# Mutations at the interface of a nanobody and an ArsR-type protein

The starting design was a 117-residue nanobody directed at an ArsR-type helix-turn-helix domain protein from Devosiaceae. All structures and changes in binding described here were computed, not measured.

Target sequence: MSTALIDHGQLTDIAEIFRLLGDPGRLRIMLCCLEEAKPVGRIAEELSLPQPSVSRHLRLLRGSRLMARERKGKQVFYRVAEDNVRSILLNAVAHLADGPRP

Starting nanobody: QVQLVESGGGLVQAGGSLRLSCAASGIAFIAYVMAWYRQDPGKQRALVARIGARGGTDYDDSVKGRFTISRDNAKNTVHLQMNSLKPEDTAVYYCNAYMYVLNRQYWGQGTQVTVSS

Backbone model:
Amino acid sequence: MSTALIDHGQLTDIAEIFRLLGDPGRLRIMLCCLEEAKPVGRIAEELSLPQPSVSRHLRLLRGSRLMARERKGKQVFYRVAEDNVRSILLNAVAHLADGPRP
Amino acid sequence: QVQLVESGGGLVQAGGSLRLSCAASGIAFIAYVMAWYRQDPGKQRALVARIGARGGTDYDDSVKGRFTISRDNAKNTVHLQMNSLKPEDTAVYYCNAYMYVLNRQYWGQGTQVTVSS
Repeated sequence: MSTALIDHGQLTDIAEIFRLLGDPGRLRIMLCCLEEAKPVGRIAEELSLPQPSVSRHLRLLRGSRLMARERKGKQVFYRVAEDNVRSILLNAVAHLADGPRP
Repeated sequence: QVQLVESGGGLVQAGGSLRLSCAASGIAFIAYVMAWYRQDPGKQRALVARIGARGGTDYDDSVKGRFTISRDNAKNTVHLQMNSLKPEDTAVYYCNAYMYVLNRQYWGQGTQVTVSS
């Protein structure tokens, strides 16, 4: 039996995750890939964003391990990195799934 | 691959009941508002009922008190219980999934409901 304690380093890491998730542009990219992995061009097209902007966000999200990169032949695809990250996103979206309230 | 598959349609006498089902696959189901629409020939699809992930419902006035929408998030299904059916309810019924935050929408192929006099 053990009880895990979160130290100050772990709290800083947790806070950084929420800071990264707190950007609407980054959220849109992650949500766009929630159900399937996509190459950067498809993400940019679906979100109507410049590809350099999407690439910049993807570098941040990959560096933080919120998204992962997969090579399939000559193309690179991006997906939400882990089930835990996916669950955070799904719970947030489910809170708002009914749409804005009057 | 996203699929919405409707079932439960058919022919029923006025005053009767039907239960429509829609099985969803390939979507993160709890992120979608689920709905039933219906379409008369030559008309646009019209909302019948919708249900959010948290259970909030909204109904067209013409079906209130007669139809009940429900969803099972564990089975990724949505249902429409249709009671006290009228000939005016005759239409093709479509399952719809809508993710508000990305304006992403999917449709099923439809199921025919025919209510005879």

Numbering runs sequentially along each chain, not by an antibody scheme. All three binding loops met the target. CDR1 reached the target's loop residue E35 and, with CDR2, lay along the target helix running through L90, V93, A94 and D98. In CDR3, V101 touched the target's V93, L102 touched its L31, and R104 formed salt bridges with its E35 and E46.

Each variant was made from the best design so far, called the working design, and compared with it. Mutations always refer to the binder.

## G56F

G56 in CDR2 only grazed the target's D98. Introduced into this binder, G56F was predicted to be neutral for binding, and it was not kept. The ring lay against D98, but a carboxylate probably offers a hydrophobic group little reward.

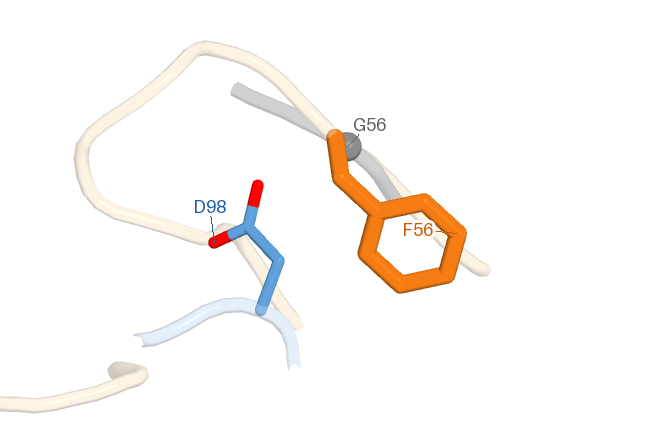
G56F beside the target's D98, with the old side chain gray, the new one orange and target residues blue. These views use one predicted model apiece and draw its polar contacts as dashes; only those that persist from model to model count as bonds in the text.

## I27V

I27 in CDR1 rested against the target's E35. The variant's predicted binding paralleled that of the working design, which stayed in place. The shorter valine scarcely reached E35, while binder A28 gained contact with the target's L34, perhaps an even trade.

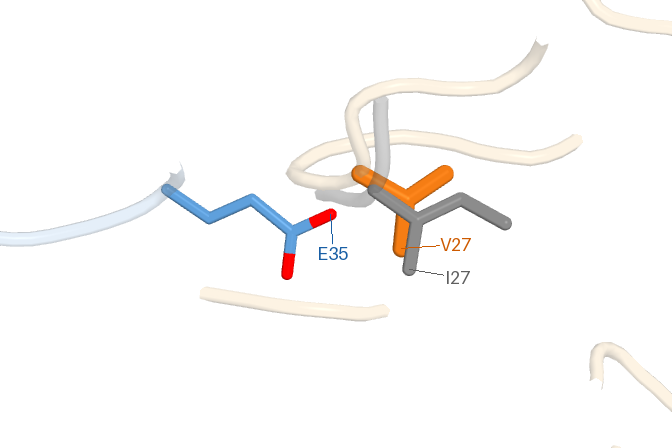
I27V and the target's E35.

## V101P

V101 in CDR3 contacted the target's V93. The model suggested that V101P enhanced recognition, and it was carried forward. Proline kept that contact, binder A28 reached the target's L34, and binder R54 gained a backbone hydrogen bond with its D98. Proline may have steadied the loop while still presenting a nonpolar surface.

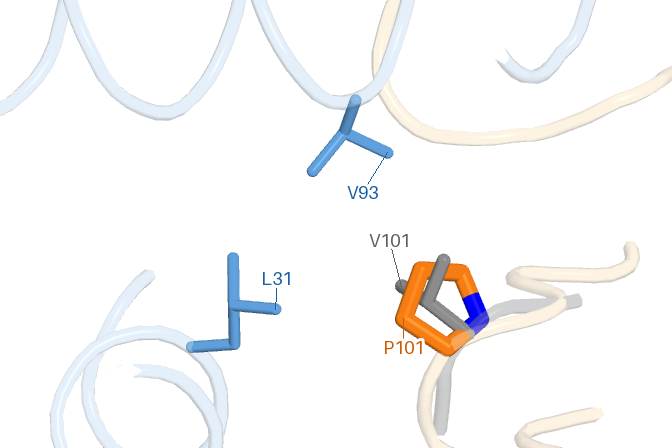
V101P with the target's L31 and V93.

## A28G + R54Y

A28 touched the target's L34 and E35, and R54 in CDR2 lay against its D98. Predicted binding decreased, and the pair was dropped. Glycine kept a backbone hydrogen bond to E35 but lost the packing, while tyrosine hydrogen-bonded to the target's N91. Losing either the methyl group or the positive charge near D98 could have been responsible.

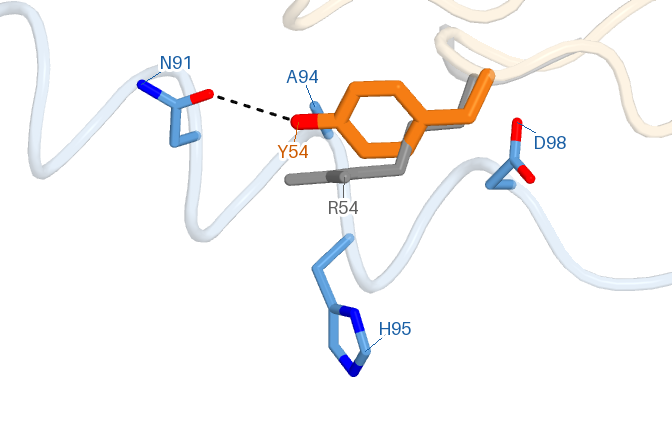
R54Y among the target's N91, A94, H95 and D98.

## G26H + A31Y + G52H + R54N

On the target, G26 skimmed E35, A31 contacted V93, G52 brushed A97 to G99, and R54 engaged D98. Together the mutations were a large predicted setback and were discarded. No reliable binding position emerged. Three small residues had become rings, so crowding was plausible, though no single cause could be identified.

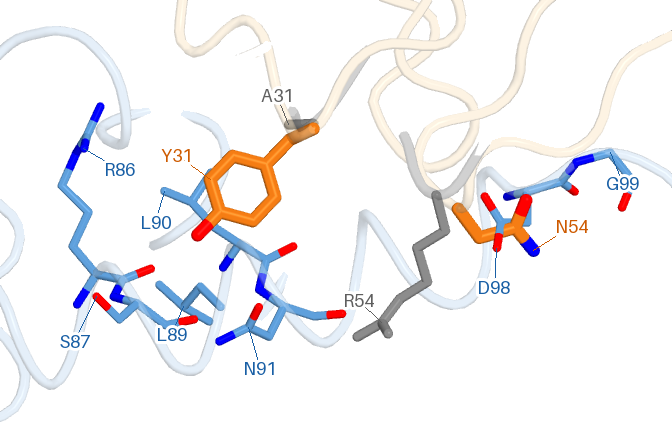
A31Y and R54N laid onto the earlier design's pose, near target residues including L90, N91 and D98.

## A28H + A53R + M99W + P101F

A28 sat against the target's L34 and E35, A53 against its A94 and P101 against its V93, which M99 only brushed. This variant fell far short of the working design in predicted binding and was set aside. The complex could not be modelled with confidence. All four side chains had grown, possibly beyond the room available.

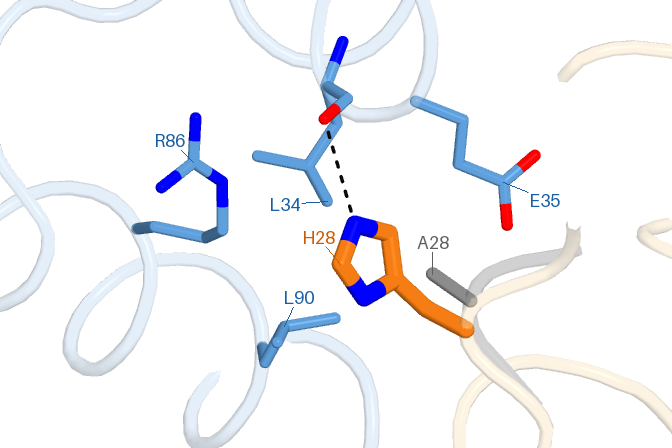
A28H with the target's L34, E35, R86 and L90.

## A53P + M99F

A53 in CDR2 touched the target's A94, while M99 in CDR3 made glancing contact with its L34, E35 and V93. The model indicated enhanced recognition, and both mutations entered the working design. Proline spanned the target's A94 and A97, and phenylalanine settled against its L31 and V93. Both extended contact between nonpolar surfaces, a likely source of their joint gain.

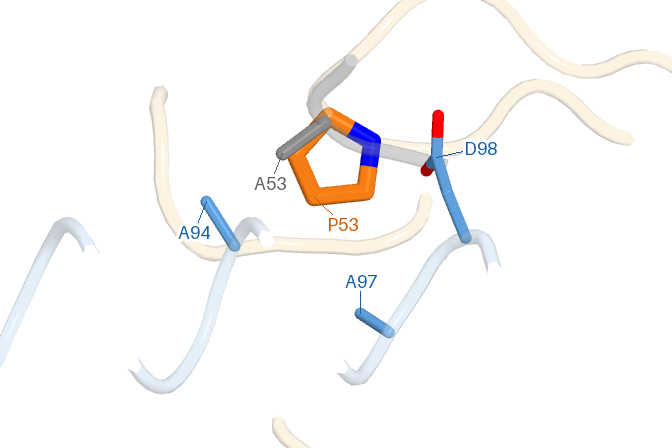
A53P beside the target's A94, A97 and D98.

## Y100R + Q105E

Y100 in CDR3 lay across the target's V93, L96 and A97, whereas Q105 had no lasting contact. Predicted binding was essentially unchanged, so the working design stood. Arginine moved to the target's P102, and glutamate stayed unengaged. The tyrosine's packing was apparently dispensable, or was offset by a salt bridge gained between binder R104 and the target's E35.

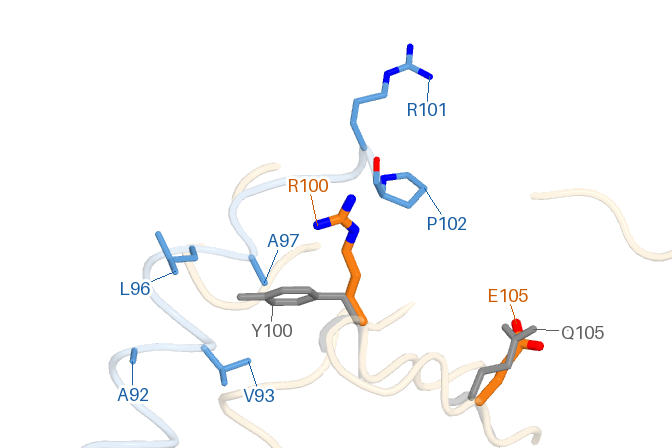
Y100R and Q105E, with target residues including V93, L96, A97 and P102.

## I30F + A31G + G56F + Y100Q

On the target, I30 contacted L90, A31 contacted V93, G56 made a backbone hydrogen bond to D98, and Y100 covered V93, L96 and A97. The combination was a predicted improvement, and all four mutations were retained. F30 met the target's A94 and F56 its D98 and G99, while G31 and Q100 made only light contact. Less bulk at 31 and 100 may have let the rings settle, but the contributions were not separated.

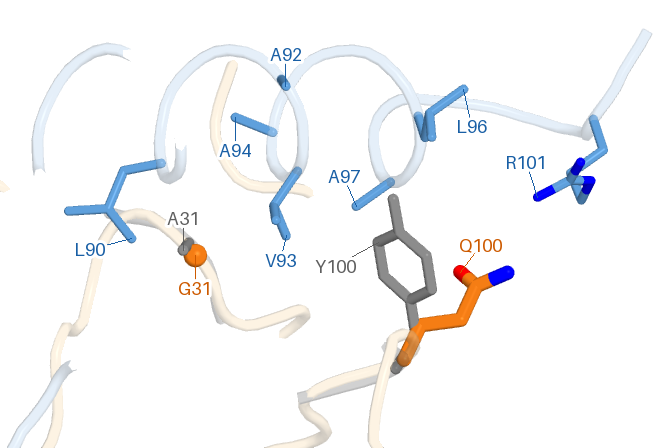
Y100Q and A31G along the target's L90, V93, L96 and A97.

## G26D + I27E + Y32H + L102V

G26 and I27 lightly touched the target's E35, Y32 hydrogen-bonded to it, and L102 nestled against the target's R28, L31 and C32. The variant greatly underperformed the working design in predicted binding and was not kept. Its placement was uncertain. Two new carboxylates near E35 could have caused repulsion, and the shorter valine may have underfilled the leucine's site.

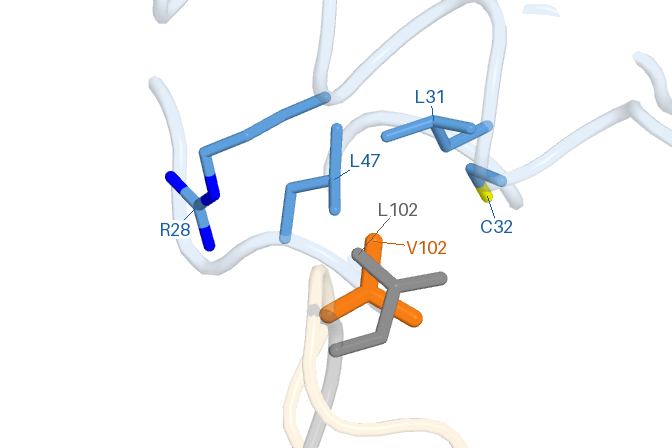
L102V with the target's R28, L31, C32 and L47.

## G26S + F56P

G26 lay at the fringe of the target's E35, and F56 covered its D98 and G99. The model pointed to enhanced recognition, and this became the working design. Serine hydrogen-bonded to E35, whose backbone hydrogen bond with the binder passed from A28 to I27. Proline stayed against D98. A small hydroxyl donor suits a carboxylate, and proline may have stiffened CDR2, so either could have helped.

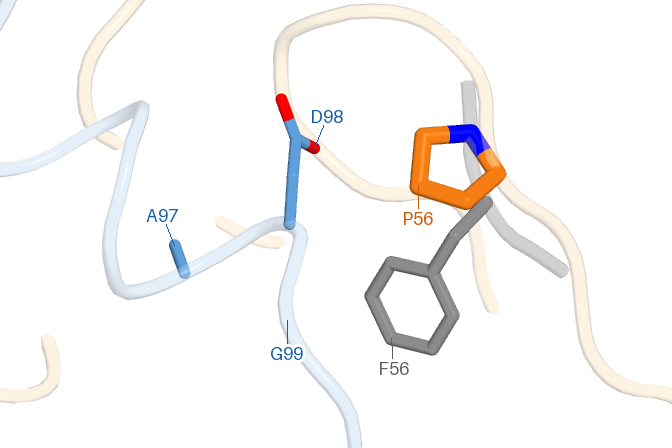
F56P beside the target's A97, D98 and G99.

## G31Y

G31 in CDR1 sat just within reach of the target's L90 and V93. Predicted binding decreased sharply, and the mutation was rejected. No dependable complex was obtained. This single change suggested that position 31 lies too close to the helix for a large ring, which may also have troubled the earlier variant containing A31Y.

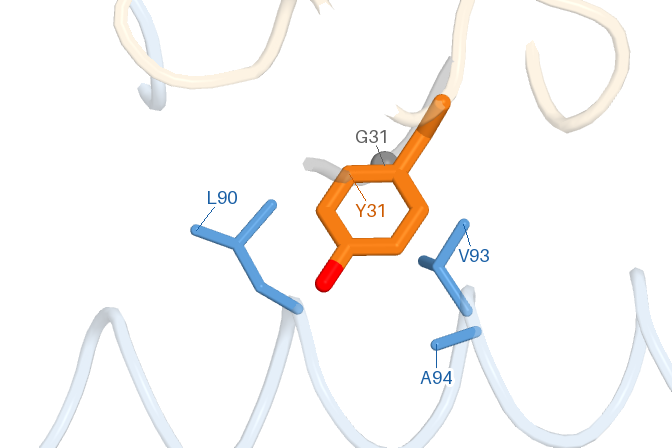
G31Y facing the target's L90, V93 and A94.

## P53A + P56G

P53 lay over the target's A94, A97 and D98, and P56 adjoined D98. Restoring the starting residues was a predicted setback, so the prolines stayed. Alanine held only A94, glycine merely brushed the target's P100, and binder R54 lost its hydrogen bond to the target's N91. The prolines probably supplied both packing and a loop shape that positioned R54.

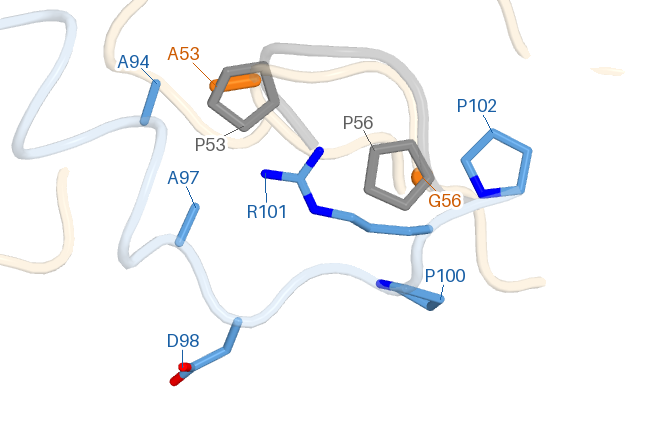
P53A and P56G, with target residues including A94, A97, D98 and P100.

## S26R + G52Y

S26 hydrogen-bonded to the target's E35, and G52 was marginally in contact with its D98. The variant's predicted binding trailed that of the working design, and it was dropped. Despite its charge, arginine formed no salt bridge with E35. Tyrosine reached the target's A97 and D98, but binder P53 lost contact with D98, suggesting that the ring displaced its neighbor.

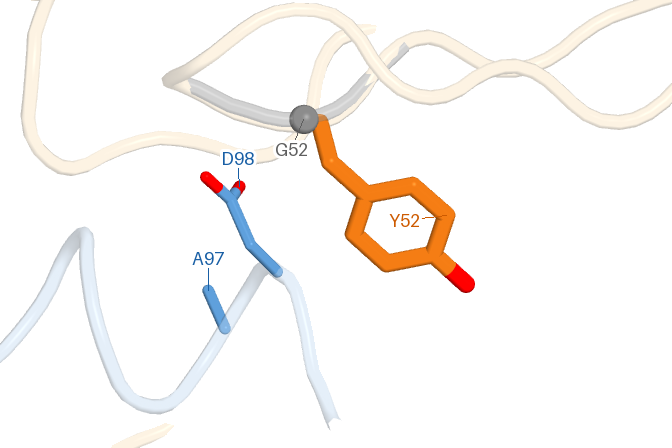
G52Y with the target's A97 and D98.

## S26K + F30P

S26 bonded to the target's E35, while F30 spread across its L90, N91 and A94. The model suggested that the pair hindered recognition, and neither was adopted. Lysine hardly engaged E35, and proline retained only a trace of contact with A94. The loss of a hydrogen bond and of broad aromatic packing could each have contributed.

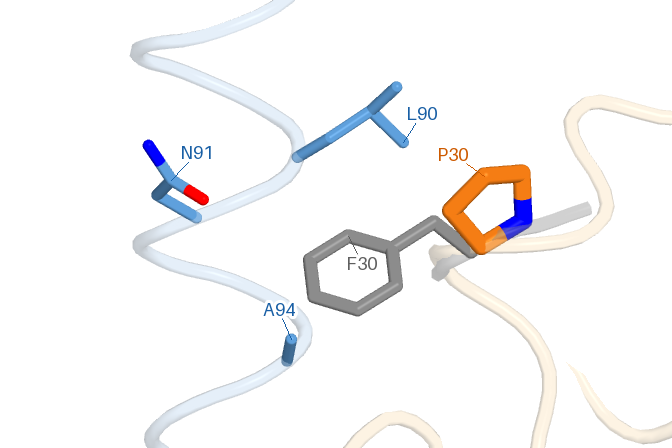
F30P against the target's L90, N91 and A94.

## R54M + L102N

R54 had a hydrogen bond to the target's N91 and a salt bridge with its D98, and L102 fitted against its R28, L31 and C32. Predicted binding fell steeply, and the working design was retained. The variant had no trustworthy modelled position. Methionine cannot form a salt bridge and asparagine poorly matches a largely nonpolar site, so two anchors may have gone at once.

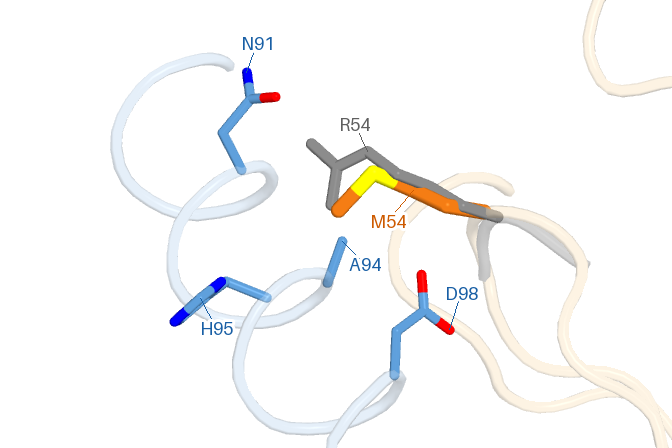
R54M among the target's N91, A94, H95 and D98.

## S26K + I27G + R54Y + L102K

S26 and I27 held the target's E35, R54 bridged its N91 and D98, and L102 occupied the site beside its R28. These mutations were a major predicted setback and were discarded. The binder could not be placed reliably. Three contact regions changed together, and lysine at 102 may additionally have been repelled by the target's R28.

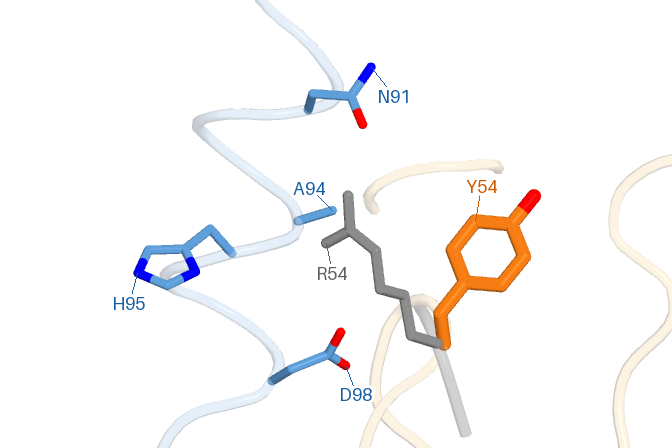
R54Y laid onto the earlier design's pose, with the target's N91, A94, H95 and D98.

## P53N + P56N

P53 covered the target's A94, A97 and D98, with P56 also against D98. The variant underperformed the working design in predicted binding and was not pursued. N53 kept only A94, N56 scarcely reached D98, and binder R54 again lost its bond to the target's N91. This echoed the alanine and glycine pair, consistent with a structural role for one or both prolines.

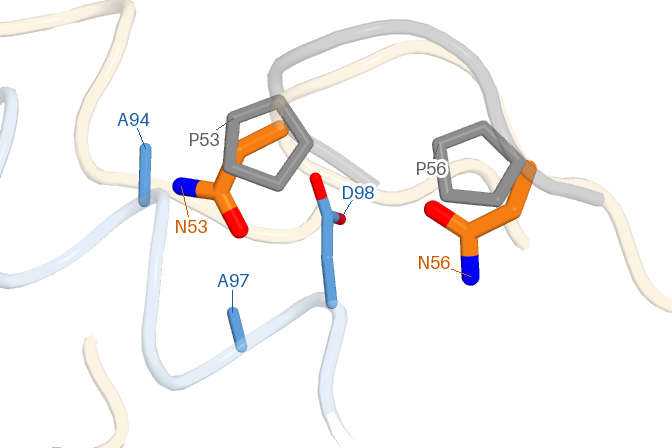
P53N and P56N beside the target's A94, A97 and D98.

## S26Y + P56Q

S26 donated a hydrogen bond to the target's E35, and P56 rested on its D98. The model indicated strongly hindered recognition, leaving the working design unchanged. Tyrosine only skimmed E35, binder I27 lost its hold on that residue, and glutamine shifted to the target's R101. Both loops seem to have been disturbed, although the contacts did not fully explain so large a drop.

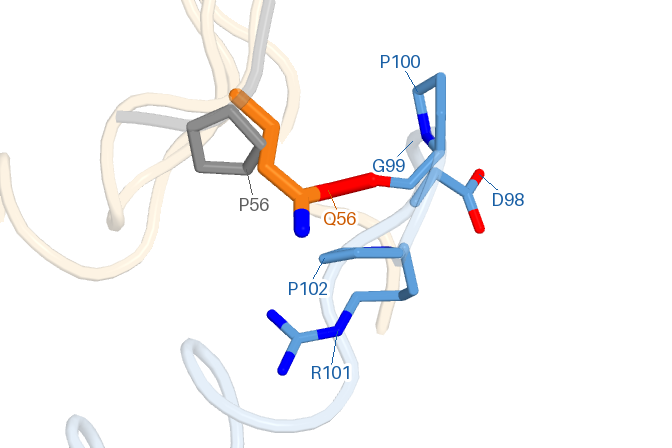
P56Q with the target's D98 through P102.

## The final design and what the target favors

The best design was the one reached with G26S + F56P. Relative to the start it carried G26S + I30F + A31G + A53P + G56P + M99F + Y100Q + V101P. Its predicted binding was far better, and its interface was modelled with confidence.

Final nanobody: QVQLVESGGGLVQAGGSLRLSCAASSIAFFGYVMAWYRQDPGKQRALVARIGPRGPTDYDDSVKGRFTISRDNAKNTVHLQMNSLKPEDTAVYYCNAYFQPLNRQYWGQGTQVTVSS

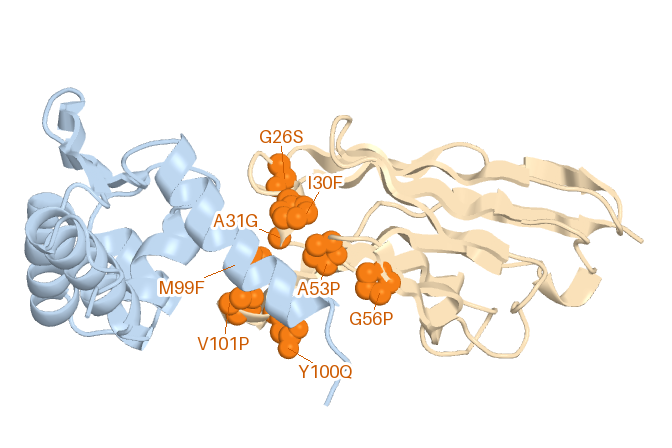
The final complex, with the target pale blue, the binder pale orange and side chains differing from the start shown as orange spheres.

The predictions favor a nonpolar core against the target's L31, L34, V93, A94 and A97. The binder supplied it with phenylalanines at 30 and 99, compact prolines at 53 and 101, and leucine at 102. Among the retained mutations, only V101P showed a predicted gain on its own, so the other preferences rest on combined changes.

Around this core, the predictions favor well-placed partners for the target's acidic residues. E35 took hydrogen bonds from a small serine at binder position 26, the backbone of I27 and the hydroxyl of Y32. The target's D98 and N91 suited arginine at 54, apparently supported by the prolines at 53 and 56, and its E46 paired with binder R104. Position 100 appeared to tolerate polar side chains.

The clearest thing to avoid is a large ring at binder position 31, where glycine or alanine fitted. Less directly, the predictions disfavor bulk at 26 and 52, added negative charge near the target's E35, removal of both CDR2 prolines, and replacement of the binder's R54 or L102.